# Side-chain changes in a minibinder for a DUF2769 protein

The target is a DUF2769 domain-containing protein from Methanobacterium.

Target sequence: MMKFEDLKNELNKMSSSDKDKFIAELRNDCICHECPTYNNCTRKSKELLFCILGKSNCPMDERACLCPRDCSVHQKYDMKLSFYCSRGKETERRAELYTINI

Starting minibinder, 84 residues: SNLSDEEKAELLDEIIEEVRSEPGVSERDRRRILRKFRELREKARRGRLRYRSLFETYREAHRANRKLGIKIADKIGDLLEQVQ

Co-folded model of the target and the binder:
């Protein structure tokens, strides 16, 4: 299991081409489009990987979240949060936290 | 907006049909998941559908088959919105 900080550091080192290839491979593991919060807008836009790429450009209703219990990407990179599709990506939200008890 | 108890049951009828017809689900998993969604439909008819049991049943369906999960996710989401 790679820590999220290690992922962030590796992404910062990657060329644009390598990053695109890395993201394309992670899309195969992503389950965002299987989540009850995913909707017709996000499906038409083919948005995925909100945990890494950022919140959706679509209006979102937080109905339920598969990420903490069911997503292998979330587990693989030791992510801590949920509802990335509506609230923003892991990196931004970790940086904004002022409490330790997450 | 708000769905009536019968409208919730109608969404569950549609979900049940997706479970029945999904070729990628084993017959053992299909029978188990159908039983659970039918129970949830009866609860919905009586105004007793609850968030946890609905979401856990969805998670079981999704684990049994990802395609099935994709097919029913919107209707599950609509129902989850109504029981929060």
């Amino acid at each position: 299991m790679m820590k999220f900080e290690d992922l962030k550091n590796e992404l910062n080192k990657m060329s644009s081409s390598d990053k695109d290839k890395f993201i394309a491979e992670l899309r195969n593991d992503c389950i965002c489009h299987e989540c009850p919060t995913y909707n017709n807008c996000t499906r038409k836009s083919k948005e995925l990987l909100f945990c890494i790429l950022g919140k959706s450009n679509c209006p979102m209703d937080e109905r339920a979240c598969l990420c903490p219990r069911d997503c292998s990407v979330h587990q693989k990179y030791d992510m801590k949060l949920s509802f990335y599709c509506s609230r923003g990506k892991e990196t931004e939200r970790r940086a904004e936290l002022y409490t330790i008890n997450i | 907006s708000n769905l009536s108890d019968e409208e919730k049951a109608e969404l569950l009828d549609e979900i049940i049909e997706e479970v029945r017809s999904e070729p990628g689900v084993s017959e053992r998993d299909r029978r188990r998941i159908l039983r659970k969604f039918r129970e949830l439909r009866e609860k919905a008819r009586r105004g007793r559908l609850r968030y946890r049991s609905l979401f856990e049943t969805y998670r079981e369906a999704h684990r049994a088959n990802r395609k099935l999960g994709i097919k029913i996710a919107d209707k599950i989401g609509d129902l989850l919105e109504q029981v929060q």

The site spans helices and loops of the target, where nonpolar Pro36, Ala64 and Leu66 lie among charged Glu34, Arg43, Arg63, Arg69 and Asp70. The binder faces it with helices 3 and 4. All structures and outcomes here come from comparing computed predictions, not from measurements.

## 1. Position 66

Tyrosine in place of the binder's Arg66 greatly reduces predicted binding. On helix 4, the arginine forms a salt bridge with target Glu34. Neutral tyrosine cannot, which may be why the mutant has no reliable placement.

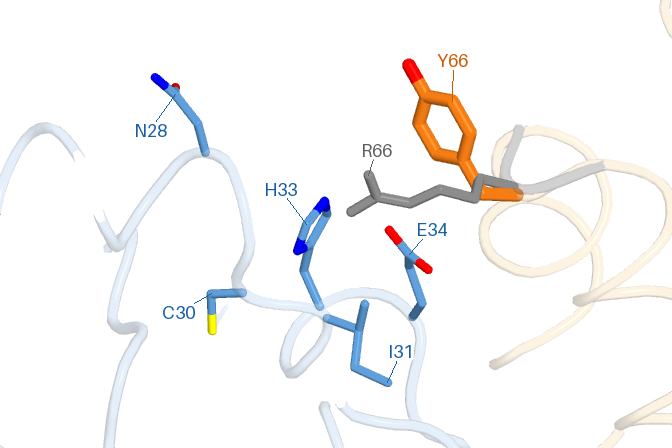
Arg66 (gray) and its tyrosine replacement (orange) are overlaid on the earlier pose near target Ile31, His33 and Glu34 (blue). Only one of the repeated predictions is pictured each time, with dashes for its possible hydrogen bonds; the description keeps to bonds found in a majority of the models.

## 2. Positions 55 and 76

With alanine in place of Phe55 and methionine in place of Ile76, the modelled interface deteriorates sharply. Phe55 had rested against target Ala64 and Leu66, and Ile76 against target Pro36. Docking becomes uncertain, plausibly through a poorer nonpolar fit at either position.

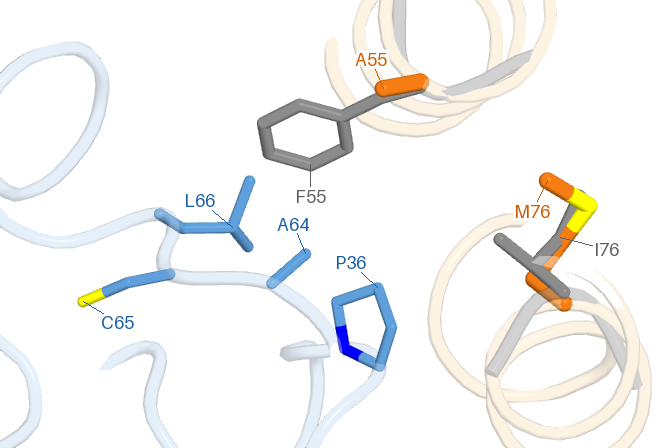
Alanine 55 and methionine 76 are overlaid near target Pro36, Ala64 and Leu66.

## 3. Position 73

Glycine in place of Ala73 is expected to make a much weaker binder. Alanine only grazes target Glu34, Cys35 and Pro36, yet without it no dependable complex emerges. Flexible glycine may destabilize helix 4.

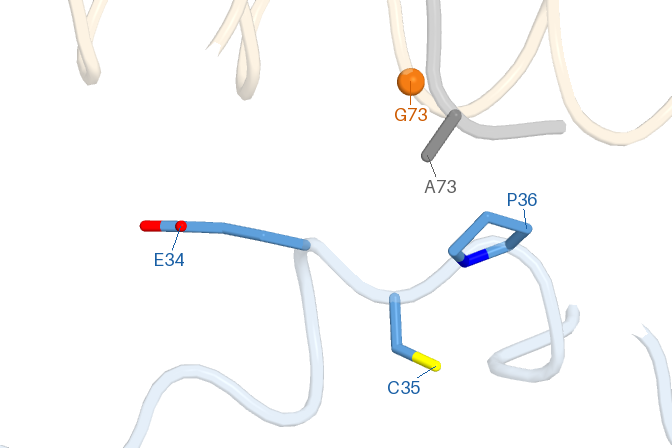
Glycine replaces Ala73 beside target Glu34, Cys35 and Pro36.

## 4. Positions 26 and 80

Aspartate in place of Ser26 and phenylalanine in place of Leu80 lower predicted affinity. Loop position 26 makes no lasting target contact either way. The ring keeps leucine's contacts with target Pro36 and Arg63 and adds Ala64, while target Leu66 loses binder Phe55 and gains His62. That rearrangement may be the cost.

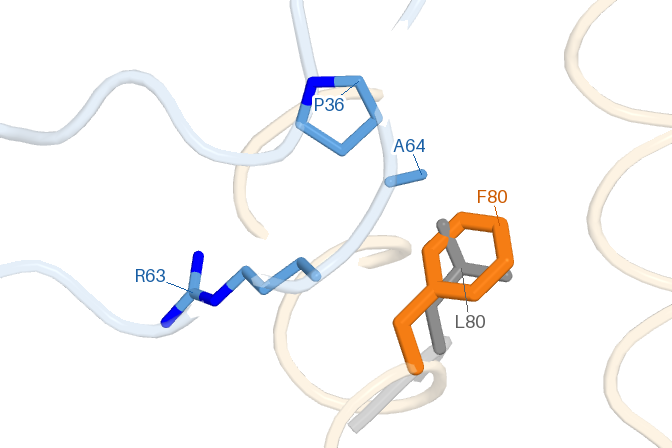
Phenylalanine replaces Leu80 near target Pro36, Arg63 and Ala64.

## 5. Positions 62 and 81

With arginine in place of His62 and glutamine in place of Glu81, predicted binding is improved, and both changes are kept. On helix 3, a salt bridge to target Glu34 replaces histidine's hydrogen bond. On helix 4, glutamine gives up a salt bridge to target Arg63 but still touches it, and removes a negative charge near target Asp61. Either change could help.

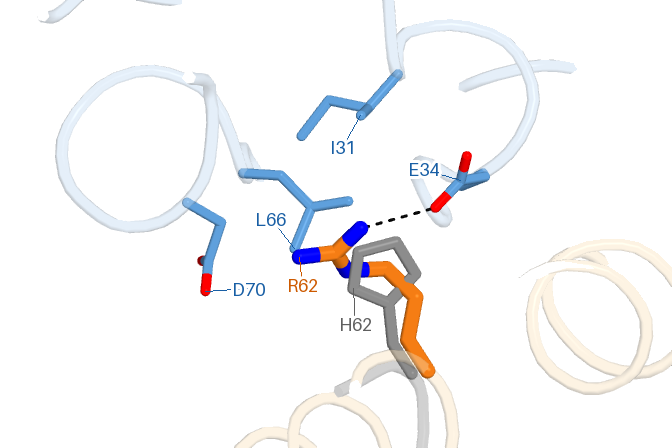
Arginine replaces His62 near target Glu34 and Asp70.

## 6. Position 73

Asparagine in place of Ala73 sends predicted affinity steeply down. No trustworthy pose remains, suggesting that this design does not accommodate the larger, polar side chain beside target Glu34, Cys35 and Pro36.

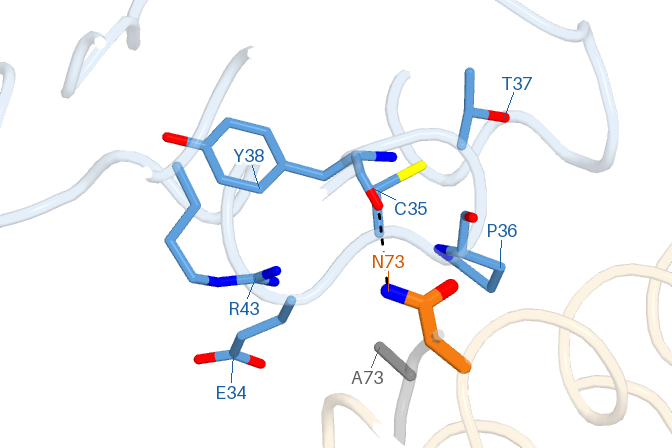
Asparagine replaces Ala73 near target Cys35, Tyr38 and Arg43.

## 7. Positions 62 and 73

A mutant with histidine in place of Arg62 and asparagine in place of Ala73 is predicted to bind far worse. It forfeits a salt bridge to target Glu34 and cannot be placed reliably, though asparagine alone already had that effect on placement.

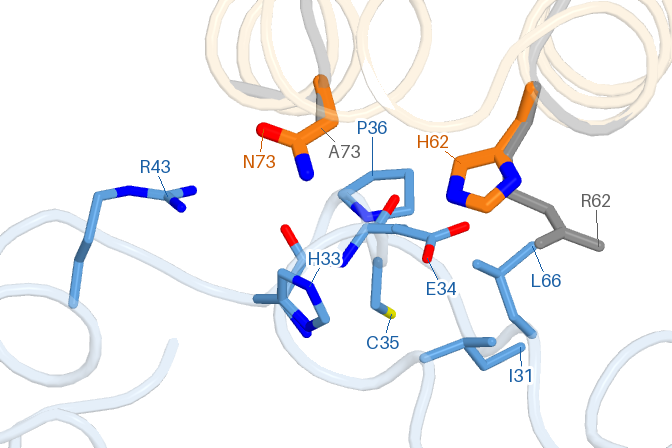
Histidine 62 and asparagine 73 are overlaid near target Glu34, Cys35 and Arg43.

## 8. Positions 77 and 80

Asparagine in place of Gly77, with phenylalanine in place of Leu80, reduces predicted binding severely. Gly77 skims target Pro36 and Arg63, and Leu80 leans on the same proline. Added bulk on this face of helix 4 may explain the uncertain docking.

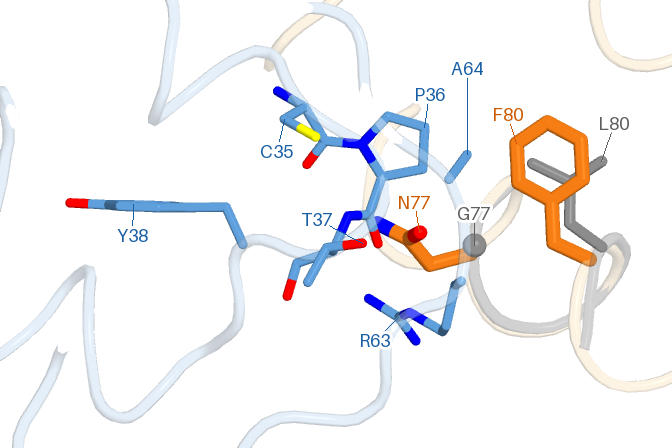
Asparagine 77 and phenylalanine 80 are overlaid near target Pro36 and Arg63.

## 9. Position 78

With glutamine in place of Asp78, predicted affinity rises, making this the best design so far. A salt bridge to target Arg63 gives way to a glancing touch, so the contacts do not explain the gain. Binder Asp74 has paired with that arginine since mutant 5, perhaps making Asp78 dispensable.

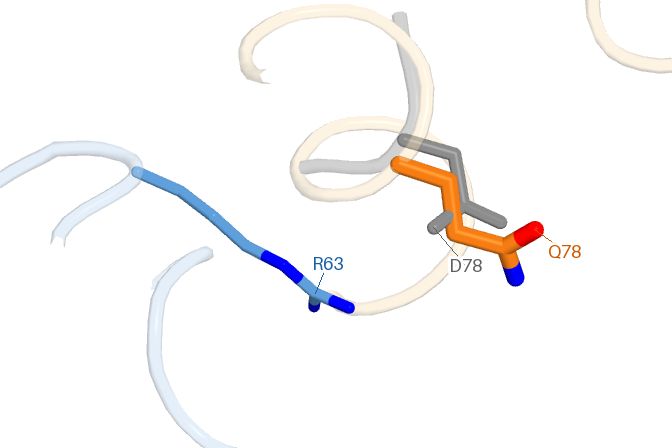
Glutamine replaces Asp78 beside target Arg63.

## 10. Position 62

Histidine in place of Arg62 is expected to give a weaker binder. The salt bridge to target Glu34 reverts to a hydrogen bond, and binder Phe55 loses touch with target Pro36. This single change isolates arginine's advantage, and Arg62 stays.

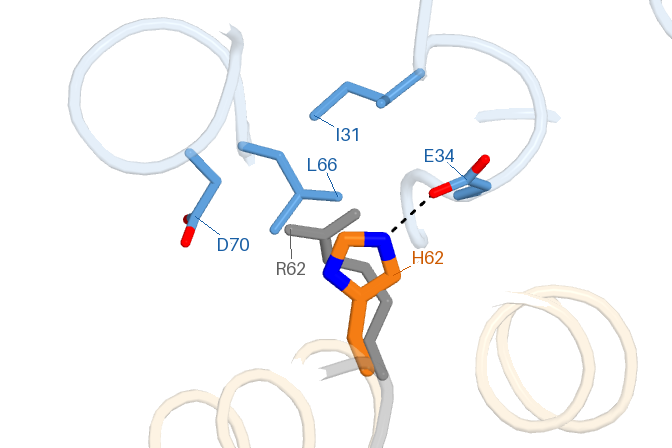
Histidine replaces Arg62 near target Ile31 and Glu34.

## 11. Positions 69 and 73

With alanine in place of Gly69 and asparagine in place of Ala73, the modelled interface improves, and both are carried forward. Where Ala73 made only light contact, Asn73 hydrogen-bonds to target Arg43 and the backbone of target Cys35 and Tyr38. Ala69 brushes target Glu34, whereas glycine had no consistent partner.

Alanine may steady helix 4 enough to seat the asparagine. However, Gln78 has also arrived since mutants 6 and 7, so the reversal cannot be assigned to Ala69 alone.

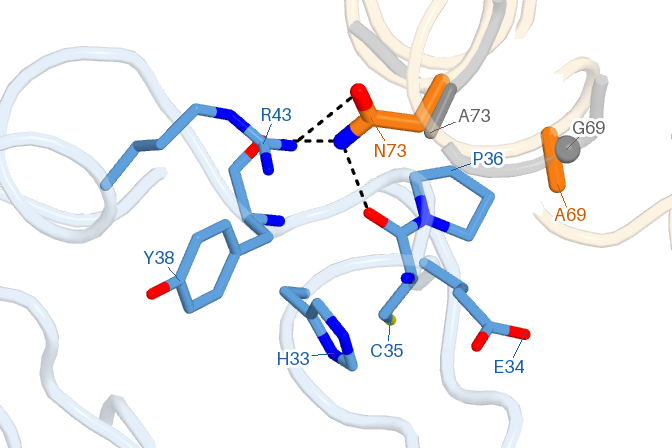
Alanine 69 and asparagine 73 appear with target Glu34, Cys35, Tyr38 and Arg43.

## 12. Positions 66 and 84

Valine in place of Arg66 and tryptophan in place of Gln84 cut predicted affinity sharply. Valine loses the salt bridge to target Glu34 and merely grazes target Arg43. At the binder's tail, tryptophan trades a hydrogen bond to the backbone of target Arg63 for contact with target Pro68 and Arg69. The binder shifts, and its Phe55 leaves target Pro36 and Ala64.

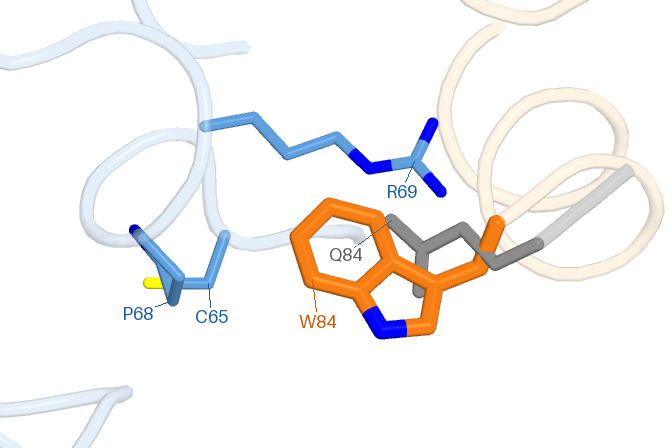
Tryptophan 84 and the overlaid Gln84 appear near target Cys65, Pro68 and Arg69.

## 13. Positions 56 and 74

Lysine in place of both Glu56 and Asp74 leaves predicted binding much reduced. These acids had paired with target Arg69 and Arg63, respectively. Reversing their charges probably turns attraction into repulsion, and no convincing complex remains.

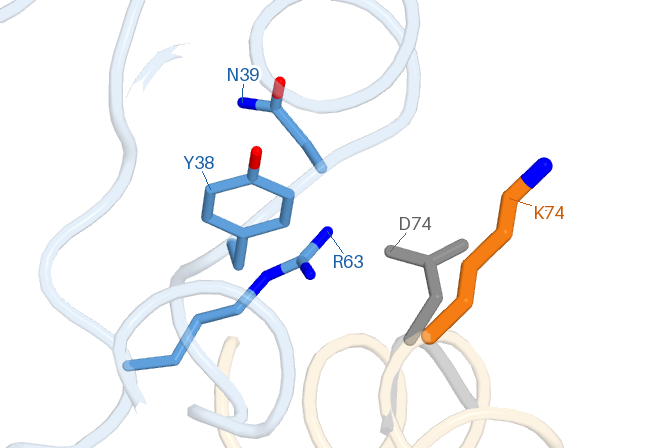
Lysine 74 is overlaid near target Tyr38, Asn39 and Arg63.

## 14. Positions 55 and 58

Given arginine in place of Phe55 and asparagine in place of Tyr58, the design is predicted to bind far worse. The two helix 3 rings had together covered target Pro36, Ala64 and Leu66, with Tyr58 also hydrogen-bonding to the backbone of target Glu34. Polar replacements likely suit this patch poorly, leaving the pose unresolved.

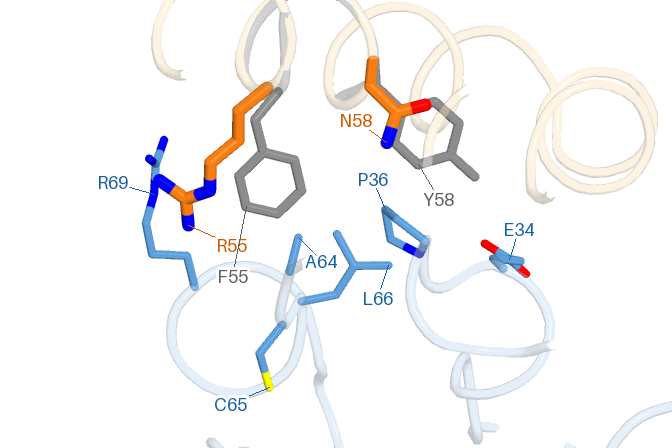
Arginine 55 and asparagine 58 are overlaid near target Pro36, Ala64 and Leu66.

## 15. Positions 56 and 77

Tyrosine in place of Glu56 and tryptophan in place of Gly77 make the modelled interface deteriorate badly. The first removes a salt bridge to target Arg69, and the second probably crowds target Pro36 and Arg63. Either could account for the doubtful placement.

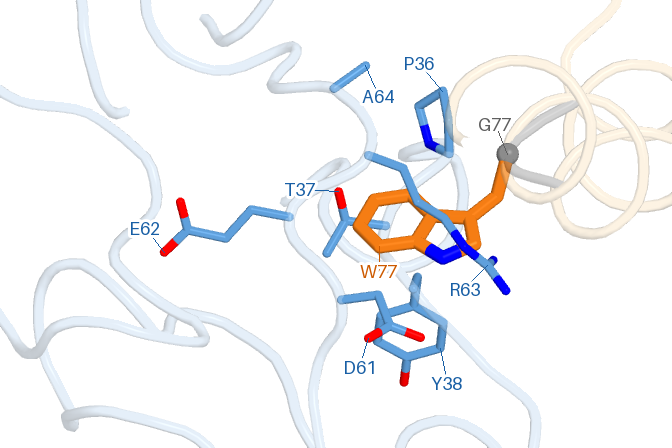
Tryptophan 77 is overlaid near target Pro36, Tyr38 and Arg63.

## 16. Position 73

With methionine in place of Asn73, predicted affinity falls a long way. Methionine cannot reproduce the amide's hydrogen bonds to target Cys35, Tyr38 and Arg43, a likely reason that docking becomes unreliable.

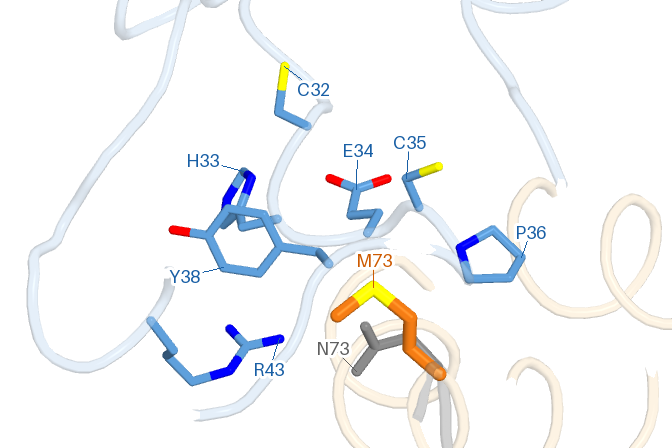
Methionine 73 is overlaid near target Cys35, Tyr38 and Arg43.

## 17. Position 62

Lysine in place of Arg62 is expected to yield a far weaker binder. It retains a positive charge for target Glu34, yet gives no dependable pose. Since even histidine holds that contact, shape and hydrogen-bond geometry may matter alongside charge.

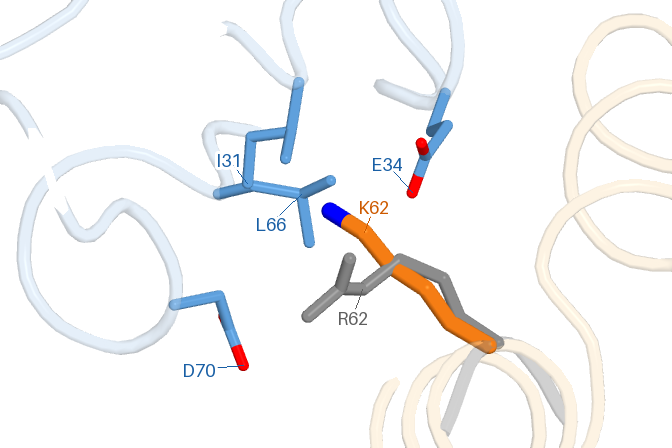
Lysine 62 is overlaid near target Glu34 and Leu66.

## 18. Positions 62 and 74

Glutamate in place of Arg62 and leucine in place of Asp74 reduce predicted binding drastically. Neither can keep the original salt bridge, to target Glu34 and Arg63 respectively, and the new acid may repel Glu34. The binder's position is left uncertain.

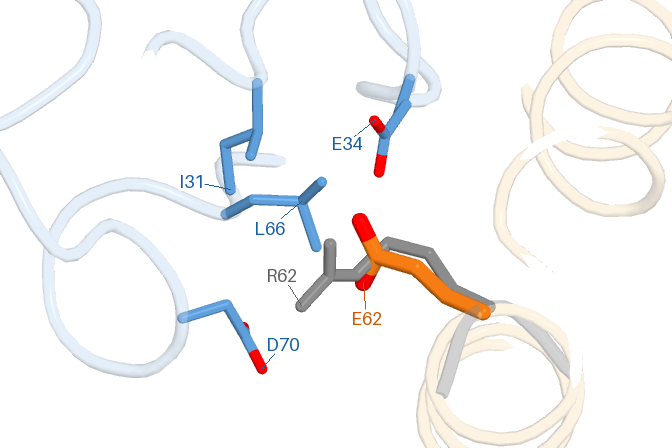
Glutamate 62 is overlaid near target Glu34 and Asp70.

## What this target wants

The best design overall is mutant 11, which differs from the start by Arg62, Ala69, Asn73, Gln78 and Gln81. Its interface is confidently modelled, and it is predicted to bind far better than the starting design.

Final sequence: SNLSDEEKAELLDEIIEEVRSEPGVSERDRRRILRKFRELREKARRGRLRYRSLFETYREARRANRKLAIKINDKIGQLLQQVQ

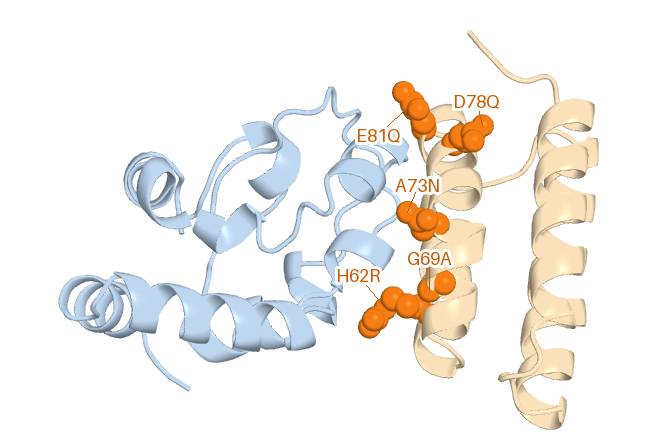
The final complex shows the target in pale blue, the binder in pale orange and the changed side chains as orange spheres.

The predictions favor a nonpolar center, with binder Phe55, Tyr58, Ile76 and Leu80 around target Pro36 and Phe55 reaching target Ala64 and Leu66. Around it they favor complementary charges: Arg62 and Arg66 for target Glu34, Glu56 for target Arg69, Arg59 for target Asp70, and Asp74 for target Arg63. Of these, only positions 62 and 66 are tested singly.

On helix 4, they prefer neutral glutamine at 78 and a hydrogen-bonding asparagine at 73, the latter seen to work only alongside Ala69 and Gln78. They disfavor lysine or histidine at 62, tyrosine at 66, and glycine or methionine at 73. Paired changes also argue, less directly, against adding bulk at Gly77, removing the rings at 55 and 58, or facing the target's charged residues with like charges.